# Edits to a minibinder against a DUF3828 domain-containing protein

The target was a DUF3828 domain-containing protein: MNKLIFLVLLSTAALGAEDFQIPMQRALEFNRWYIKKVNNDRYPIQQGNEIDKFVTTSTMKKLRHADDPRYADAEFYEADFFIKSQYIGEDWAENVAIDSYDSDPVCVNVNITFGKKTQHTVIDCMVKEDGLWKIQSVAARDNN

The starting design was a 69-residue minibinder: SEEVMRRLQEVAARAARLLRELERRGPTPELDRRIEAVAEEAKEVAGKMGFKPLGRPAHILRFVVQLAQ

Folding the sequences together gives this model.
Amino acid sequence: MNKLIFLVLLSTAALGAEDFQIPMQRALEFNRWYIKKVNNDRYPIQQGNEIDKFVTTSTMKKLRHADDPRYADAEFYEADFFIKSQYIGEDWAENVAIDSYDSDPVCVNVNITFGKKTQHTVIDCMVKEDGLWKIQSVAARDNN
Amino acid sequence: SEEVMRRLQEVAARAARLLRELERRGPTPELDRRIEAVAEEAKEVAGKMGFKPLGRPAHILRFVVQLAQ
């Protein structure tokens, strides 16, 4: 009885920790990649398909549709969808870190911070699509 | 610097006039070219202040107008 209970508790704890580490690393990998691309005048939403590995199909459809000049709505594009900012600060591209995480019934929410001198934080809603953790949506956190 | 701030004020003034014209007339190819040209100037000035503006040309114009205030 006691040996069986002890083994179950150890197994549950280990599985829980590993489950959150994967989406956290995926969000970090994406944001490091994305901000460097945009900082170097590359625009992954419009150029190629590499971004499809990191962002859900439904979100990419919306972003590519809104990027069409026929459907460009100023309110949808007032800030970069992933960075949630109208600009990149001086030290943001080289300073990307995980701040924290939590989960809800819809997603694993990963908080990503850009910069060290003036920090900017976004929240990536990570969901699993076809066996891969991908970004479904992004919210800003550090702008009141 | 004072020269960068003066250039920012000049670019922002032109941006504001173009944005008012866009609001009044709606988009045209001629107006889009003028907006794109001022957006390139806005990116240069903002870059000297340590900012890399993001988004479409009209959004960059709005950013530089706000930055100049």
């Amino acid at each position: 009885m006691n040996k069986l209970i002890f083994l179950v508790l150890l197994s549950t704890a280990a599985l829980g920790a590993e489950d959150f580490q994967i989406p956290m690393q995926r969000a970090l990998e994406f944001n490091r990649w994305y901000i460097k691309k945009v900082n170097n005048d590359r625009y992954p939403i419009q150029q190629g398909n590499e971004i499809d590995k990191f962002v859900t199909t439904s979100t990419m459809k919306k972003l590519r549709h809104a990027d069409d000049p026929r459907y460009a709505d100023a309110e949808f594009y007032e800030a970069d969808f992933f960075i949630k900012s109208q600009y990149i600060g001086e030290d943001w591209a080289e300073n990307v870190a995980i701040d924290s995480y939590d989960s809800d019934p819809v997603c694993v929410n990963v908080n990503i911070t850009f910069g060290k001198k003036t920090q900017h934080t976004v929240i990536d809603c990570m969901v699993k699509e076809d066996g891969l953790w991908k970004i479904q949506s992004v919210a800003a956190r550090d702008n009141n | 610097s004072e020269e960068v701030m003066r250039r920012l004020q000049e670019v922002a003034a032109r941006a504001a006039r173009l944005l008012r014209e866009l609001e009044r007339r709606g988009p045209t190819p001629e107006l889009d070219r003028r907006i794109e040209a001022v957006a390139e100037e806005a990116k240069e000035v903002a870059g000297k202040m340590g900012f890399k503006p993001l988004g479409r040309p009209a959004h960059i114009l709005r950013f530089v107008v706000q930055l100049a205030q």

The site centred on the target's Gln86 to Glu90, a short strand and its flanking loop residues. Binder residues Gly50, Lys52 and Leu54 formed backbone hydrogen bonds with target Glu90, Ile88 and Gln86 respectively, while the binder's third helix reached target Tyr77, Gln86 and Tyr87. All structures, gains, losses and neutral results here were computed, not measured.

## K52L, L54F and R56I

In the starting binder, Lys52 formed a salt bridge with target Asp41, Arg56 formed one with Asp67, and Leu54 lay among target Val38, Asp80 and Gln86 to Ile88. Replacing all three made predicted affinity far lower. No reliable complex emerged, perhaps owing to lost charge pairing or the bulk of phenylalanine.

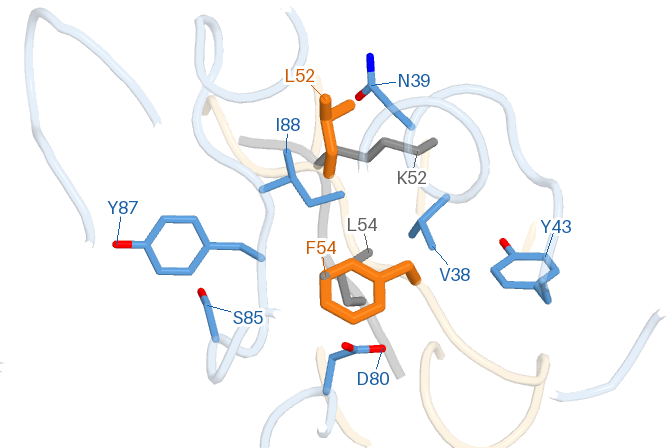
L54F and K52L near target Val38, Asn39 and Ile88, with old side chains gray, new ones orange and target residues blue. Throughout, dashed lines are the polar contacts of just the one model drawn; the text goes by what most predictions agree on, which may be fewer bonds.

## M5E, L54I and H59D

Binder Met5 had no stable contact, Leu54 occupied the patch around target Val38, and His59 rested against target Tyr77. This variant came out ahead in the prediction and became the best design so far. Ile54 kept leucine's contacts, Asp59 only grazed Tyr77, and Glu5 stayed off the interface. The β-branched isoleucine may have suited the extended backbone, although its effect was not isolated.

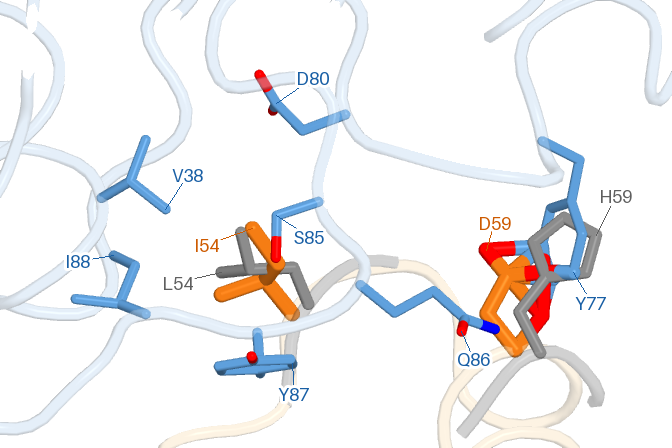
L54I and H59D with target Val38, Tyr77 and Ile88.

## K52Y, P53Y and R56P

Binder Lys52 contacted target Asn39 and Asp41, whereas Pro53 only brushed Gln86 and Tyr87, and Arg56 now skimmed Tyr77. The edits were predicted to diminish binding greatly. The binder could not be placed reliably; removing one proline and adding another may have distorted the pairing segment.

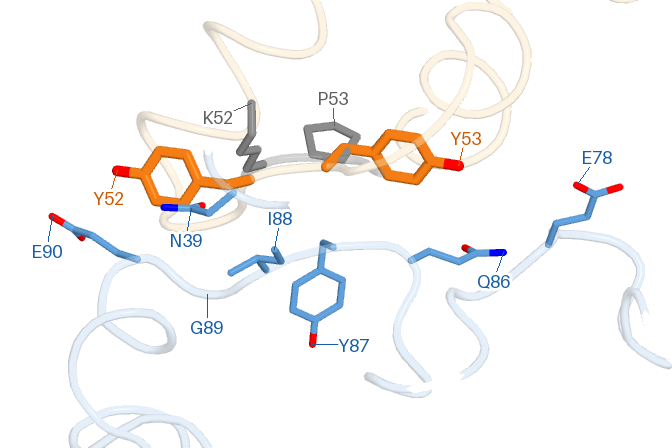
K52Y and P53Y beside target Asn39, Gln86 and Tyr87.

## I54L, I60Y and F63I

Binder Ile54 lay by target Val38 and Ile88, Phe63 leaned on target Gln86 and Tyr87, and Ile60 had no lasting partner. Predicted affinity was much lower, with no dependable binding geometry. Since leucine had been accommodated at the start, the helix edits seemed the likelier cause.

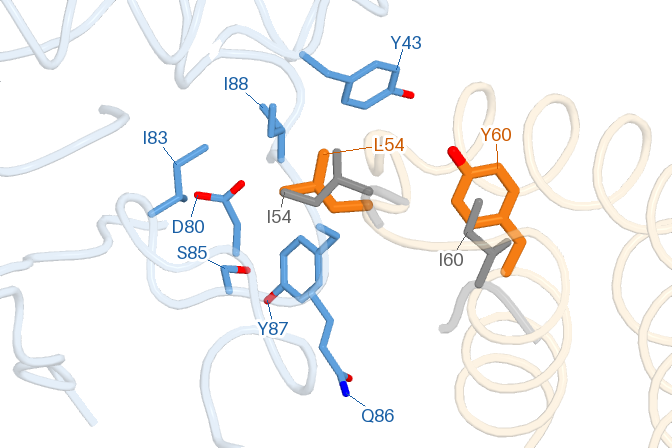
I54L and I60Y with target Asp80, Gln86 and Ile88.

## F51L, P57V and F63N

Binder Phe51 and Phe63 both touched target Tyr87, while Pro57 lay outside the interface. The variant fell far behind in the prediction. Yet Leu51 retained Tyr87, and Asn63 added hydrogen bonds to Gln86 and Tyr87. Polar bonds may have been a poor exchange for aromatic surface.

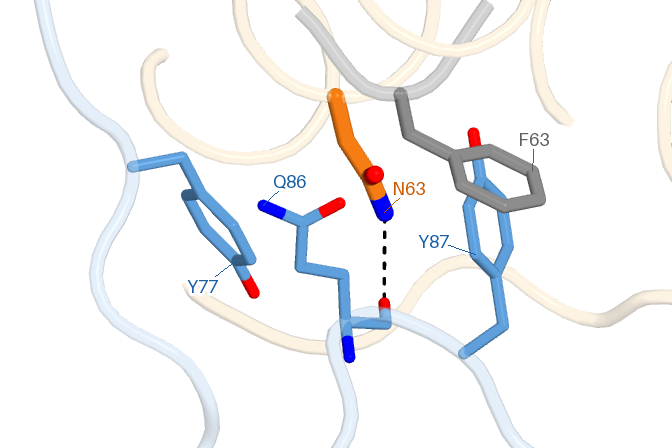
F63N near target Tyr77, Gln86 and Tyr87.

## T28S, R34E and F51M

Of these binder positions, only Phe51 engaged the target, at Tyr87. The edits were predicted to boost binding, and all three were carried forward. Met51 kept that contact, while Ser28 and Glu34 made none. Flexible methionine may have fitted the ring better, but the contacts did not explain the gain.

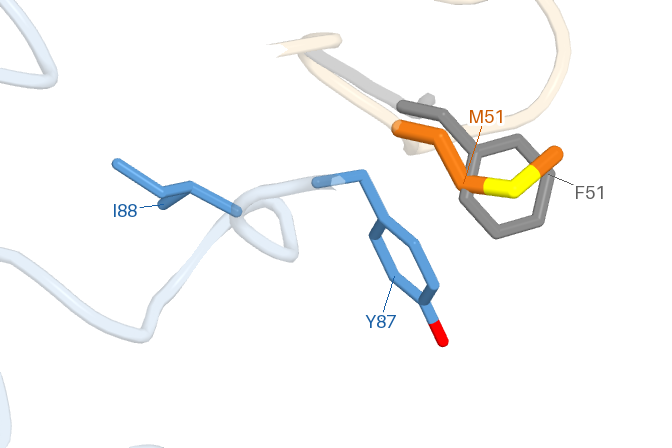
F51M beside target Tyr87 and Ile88.

## K52R, P53E and R56Y

Binder Lys52 paired with target Asp41; Pro53 made glancing contact with target Gln86 and Tyr87, and Arg56 with Gln46 and Glu75. Predicted affinity was far lower, and no credible complex was obtained. Keeping a positive charge at 52 was thus insufficient, possibly because Pro53 had helped shape the strand.

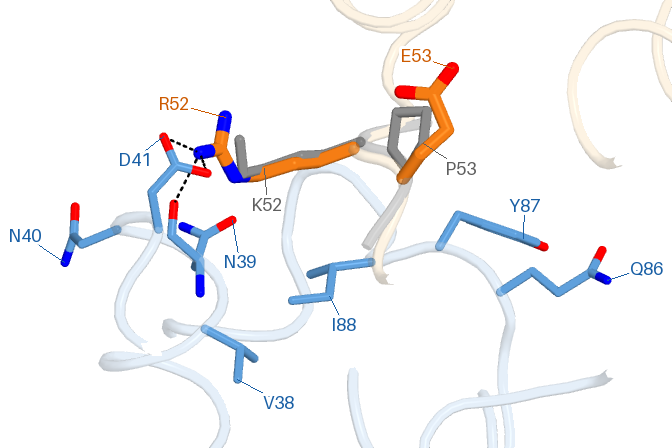
K52R and P53E near target Asn39, Asp41 and Tyr87.

## G47I, R56F and D59S

Binder Gly47 had no stable contact, Arg56 skimmed target Gln46 and Glu75, and Asp59 grazed target Tyr77. Predicted affinity was essentially unchanged, and the edits were not kept. Phe56 reached target Pro69, while Ile47 and Ser59 found no partner, suggesting that these peripheral contacts mattered little.

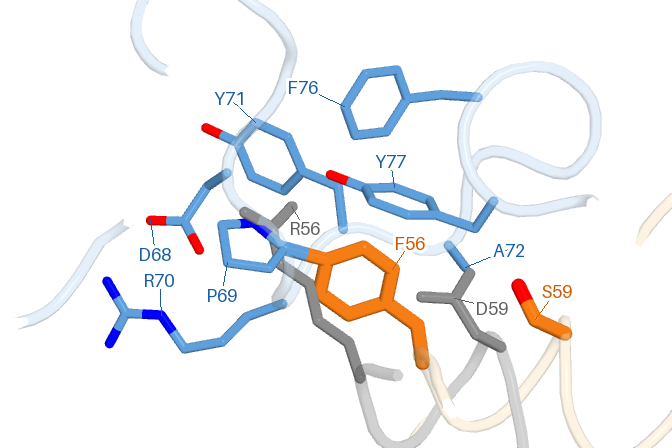
R56F and D59S with target Pro69 and Tyr77.

## G50N, M51F and I54R

Binder Gly50 bonded to the backbone of target Glu90, Met51 touched Tyr87, and Ile54 sat against Val38 and Ile88. The edits were predicted to diminish binding sharply, leaving the binder's placement uncertain. A long, charged arginine plausibly fitted badly in this partly hydrophobic patch.

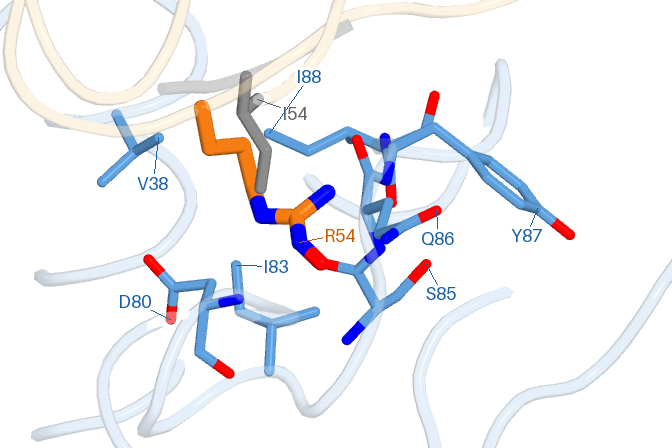
I54R among target Val38, Asp80 and Ile88.

## G50K and R56S

Binder Gly50 met target Glu90 through backbone alone, and Arg56 lightly touched target Gln46 and Glu75. Predicted affinity was higher, making this the best design so far. Lys50 preserved the hydrogen bond and also lay against Glu90, while Ser56 made no lasting contact. Added packing and complementary charge may have helped, although no salt bridge appeared.

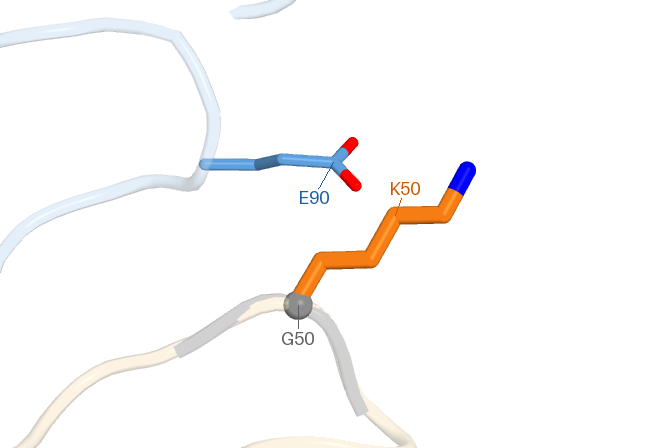
G50K beside target Glu90.

## M51W and F63L

Binder Met51 and Phe63 shared target Tyr87, with Phe63 also meeting Gln86. This variant came out far behind in the prediction. Both replacements kept those partners, but binder Gln66 lost the hydrogen bond it had been making to target Gln86. The altered side-chain sizes may have shifted the helix.

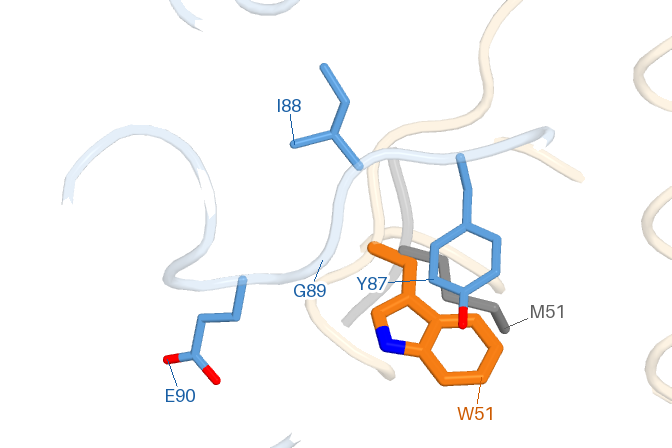
M51W with target Tyr87 to Glu90.

## K43E, I54L and I60V

Binder Lys43 and Ile60 had no stable contacts, whereas Ile54 spanned target Val38, Asp80 and Gln86 to Ile88. Predicted affinity was lower. Leu54 stayed on the strand but lost Val38 and Asp80, consistent with a better fit for isoleucine, though the other edits could have contributed.

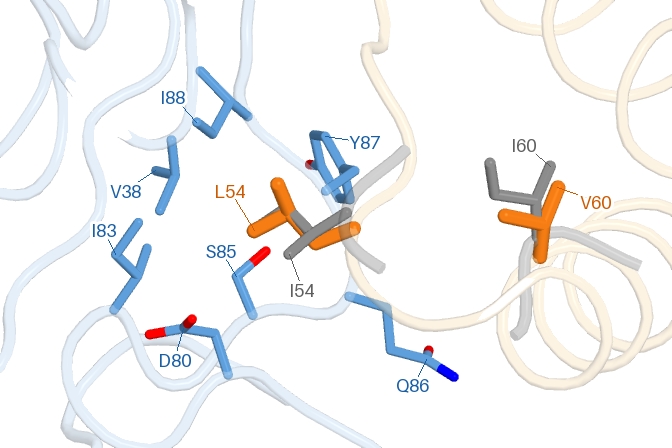
I54L and I60V near target Val38, Asp80 and Gln86.

## M51V and F63Y

Binder Met51 rested on target Tyr87, and Phe63 on Gln86 and Tyr87. The variant drew about level in the prediction and was not adopted. Val51 and Tyr63 kept the same partners, suggesting that a smaller aliphatic residue and a similar aromatic ring were acceptable together.

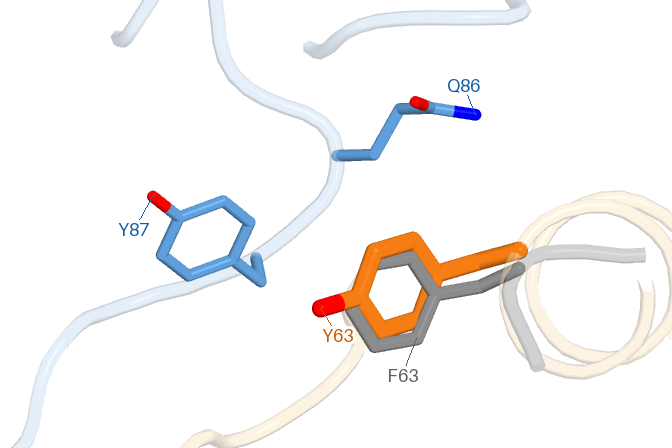
F63Y against target Gln86 and Tyr87.

## K52Q, D59V and R62H

Binder Lys52 formed its salt bridge with target Asp41, Asp59 brushed target Tyr77, and Arg62 had no regular partner. The edits were predicted to diminish binding. Gln52 gained a hydrogen bond to the backbone of target Asn39, Val59 met target Phe76 and Tyr77, and His62 met Tyr77. The salt bridge disappeared, however, which may have outweighed these additions.

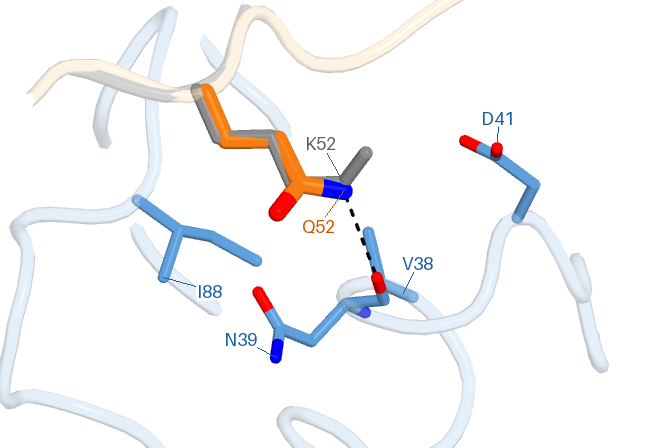
K52Q beside target Asn39 and Asp41.

## R62N and F63H

Binder Arg62 lay off the interface, next to Phe63 on target Gln86 and Tyr87. Predicted affinity was much lower. Asn62 made no contact, His63 kept only Gln86, and binder Ile54 also lost Tyr87. The smaller, more polar ring probably supported this cluster poorly.

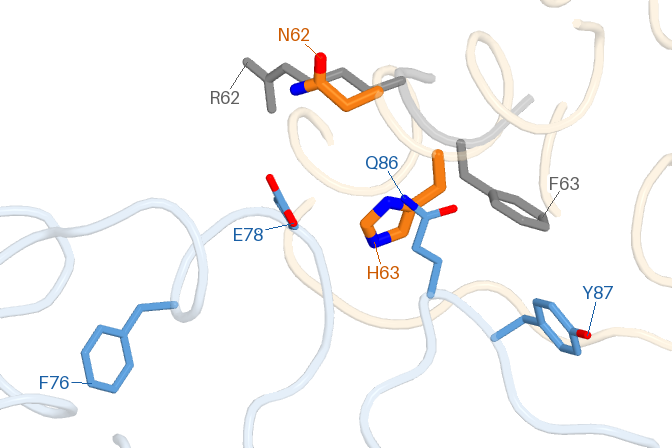
F63H and R62N with target Gln86 and Tyr87.

## F63P and Q66M

Binder Phe63 covered target Gln86 and Tyr87, and Gln66 hydrogen-bonded to Gln86. The variant finished far behind in the prediction. Pro63 lost Tyr87, and Met66 held no stable contact. Proline, which lacks a backbone hydrogen-bond donor, may also have disturbed the helix.

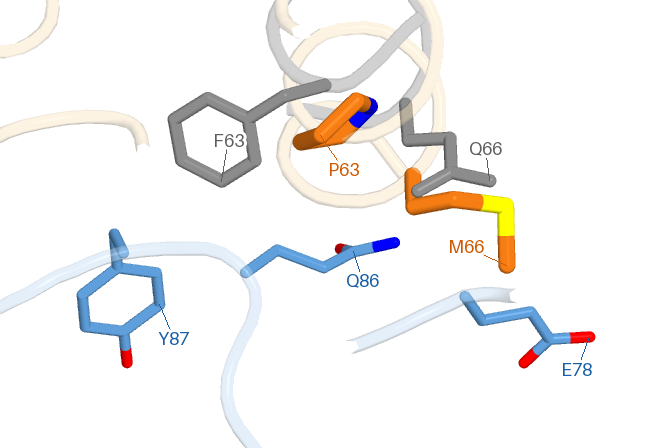
F63P and Q66M near target Gln86 and Tyr87.

## R62W and F63Y

Binder Arg62 had no steady partner, while Phe63 contacted target Gln86 and Tyr87. Predicted affinity was lower. Tyr63 retained those contacts, Trp62 grazed target Tyr77, and binder Asp59 settled against Tyr77, none of which explained the decline. Because tyrosine had been tolerated alongside M51V, tryptophan was the likelier cause.

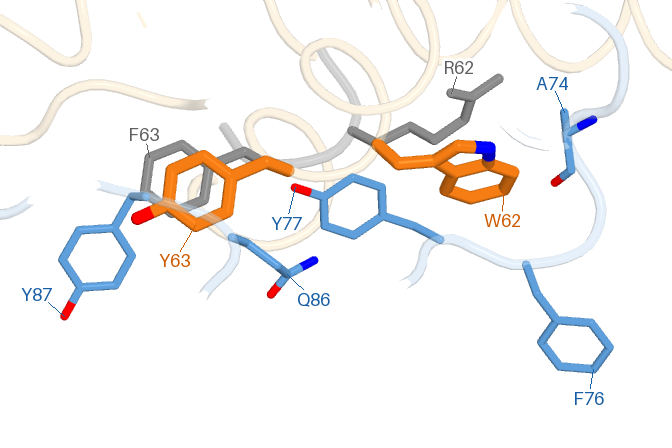
F63Y and R62W with target Tyr77, Gln86 and Tyr87.

## P53V, G55V and D59M

These binder residues touched the target only lightly: Pro53 at Gln86 and Tyr87, Gly55 at Tyr43, and Asp59 at Tyr77. Replacing them was predicted to diminish binding greatly. Val53 kept its faint contacts, Val55 reached target Ala79 and Gln86, and Met59 reached Glu78, but binder Gln66 lost its hydrogen bond to Gln86. Proline and glycine may have maintained a backbone shape that valine could not.

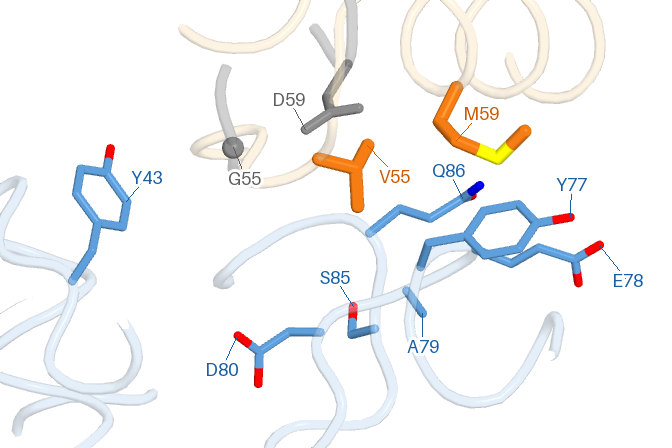
G55V and D59M near target Glu78, Ala79 and Gln86.

## The final design and the target's preferences

The best design overall combined M5E, T28S, R34E, G50K, F51M, L54I, R56S and H59D: SEEVERRLQEVAARAARLLRELERRGPSPELDREIEAVAEEAKEVAGKMKMKPIGSPADILRFVVQLAQ

Its predicted affinity was far higher than that of the starting design, and its interface was modelled with confidence.

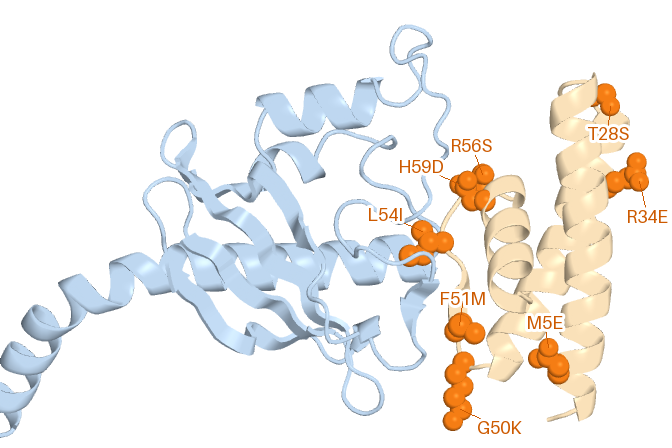
The final complex, with the target pale blue, the binder pale orange and side chains that differ from the start as orange spheres.

The predictions favored a binder whose residues 50 to 54 paired with the target strand, although no edit was tested alone. The preferred side chains were lysine at 50 against target Glu90, a moderately sized hydrophobic residue such as methionine at 51 against Tyr87, lysine at 52 for Asp41, and isoleucine at 54 for the patch around Val38 and Ile88. On the binder's helix, they favored phenylalanine, or possibly tyrosine, at 63 over target Gln86 and Tyr87, with Gln66 hydrogen-bonding to Gln86. Binder positions 56 and 59 appeared to need no firm contact.

Variants came out behind in the prediction when they replaced binder Lys52, Pro53 or Gly55, put a bulky or charged residue at 54, or placed a smaller residue at 63. Extra contacts around target Tyr77 did not appear to compensate for disturbing this core.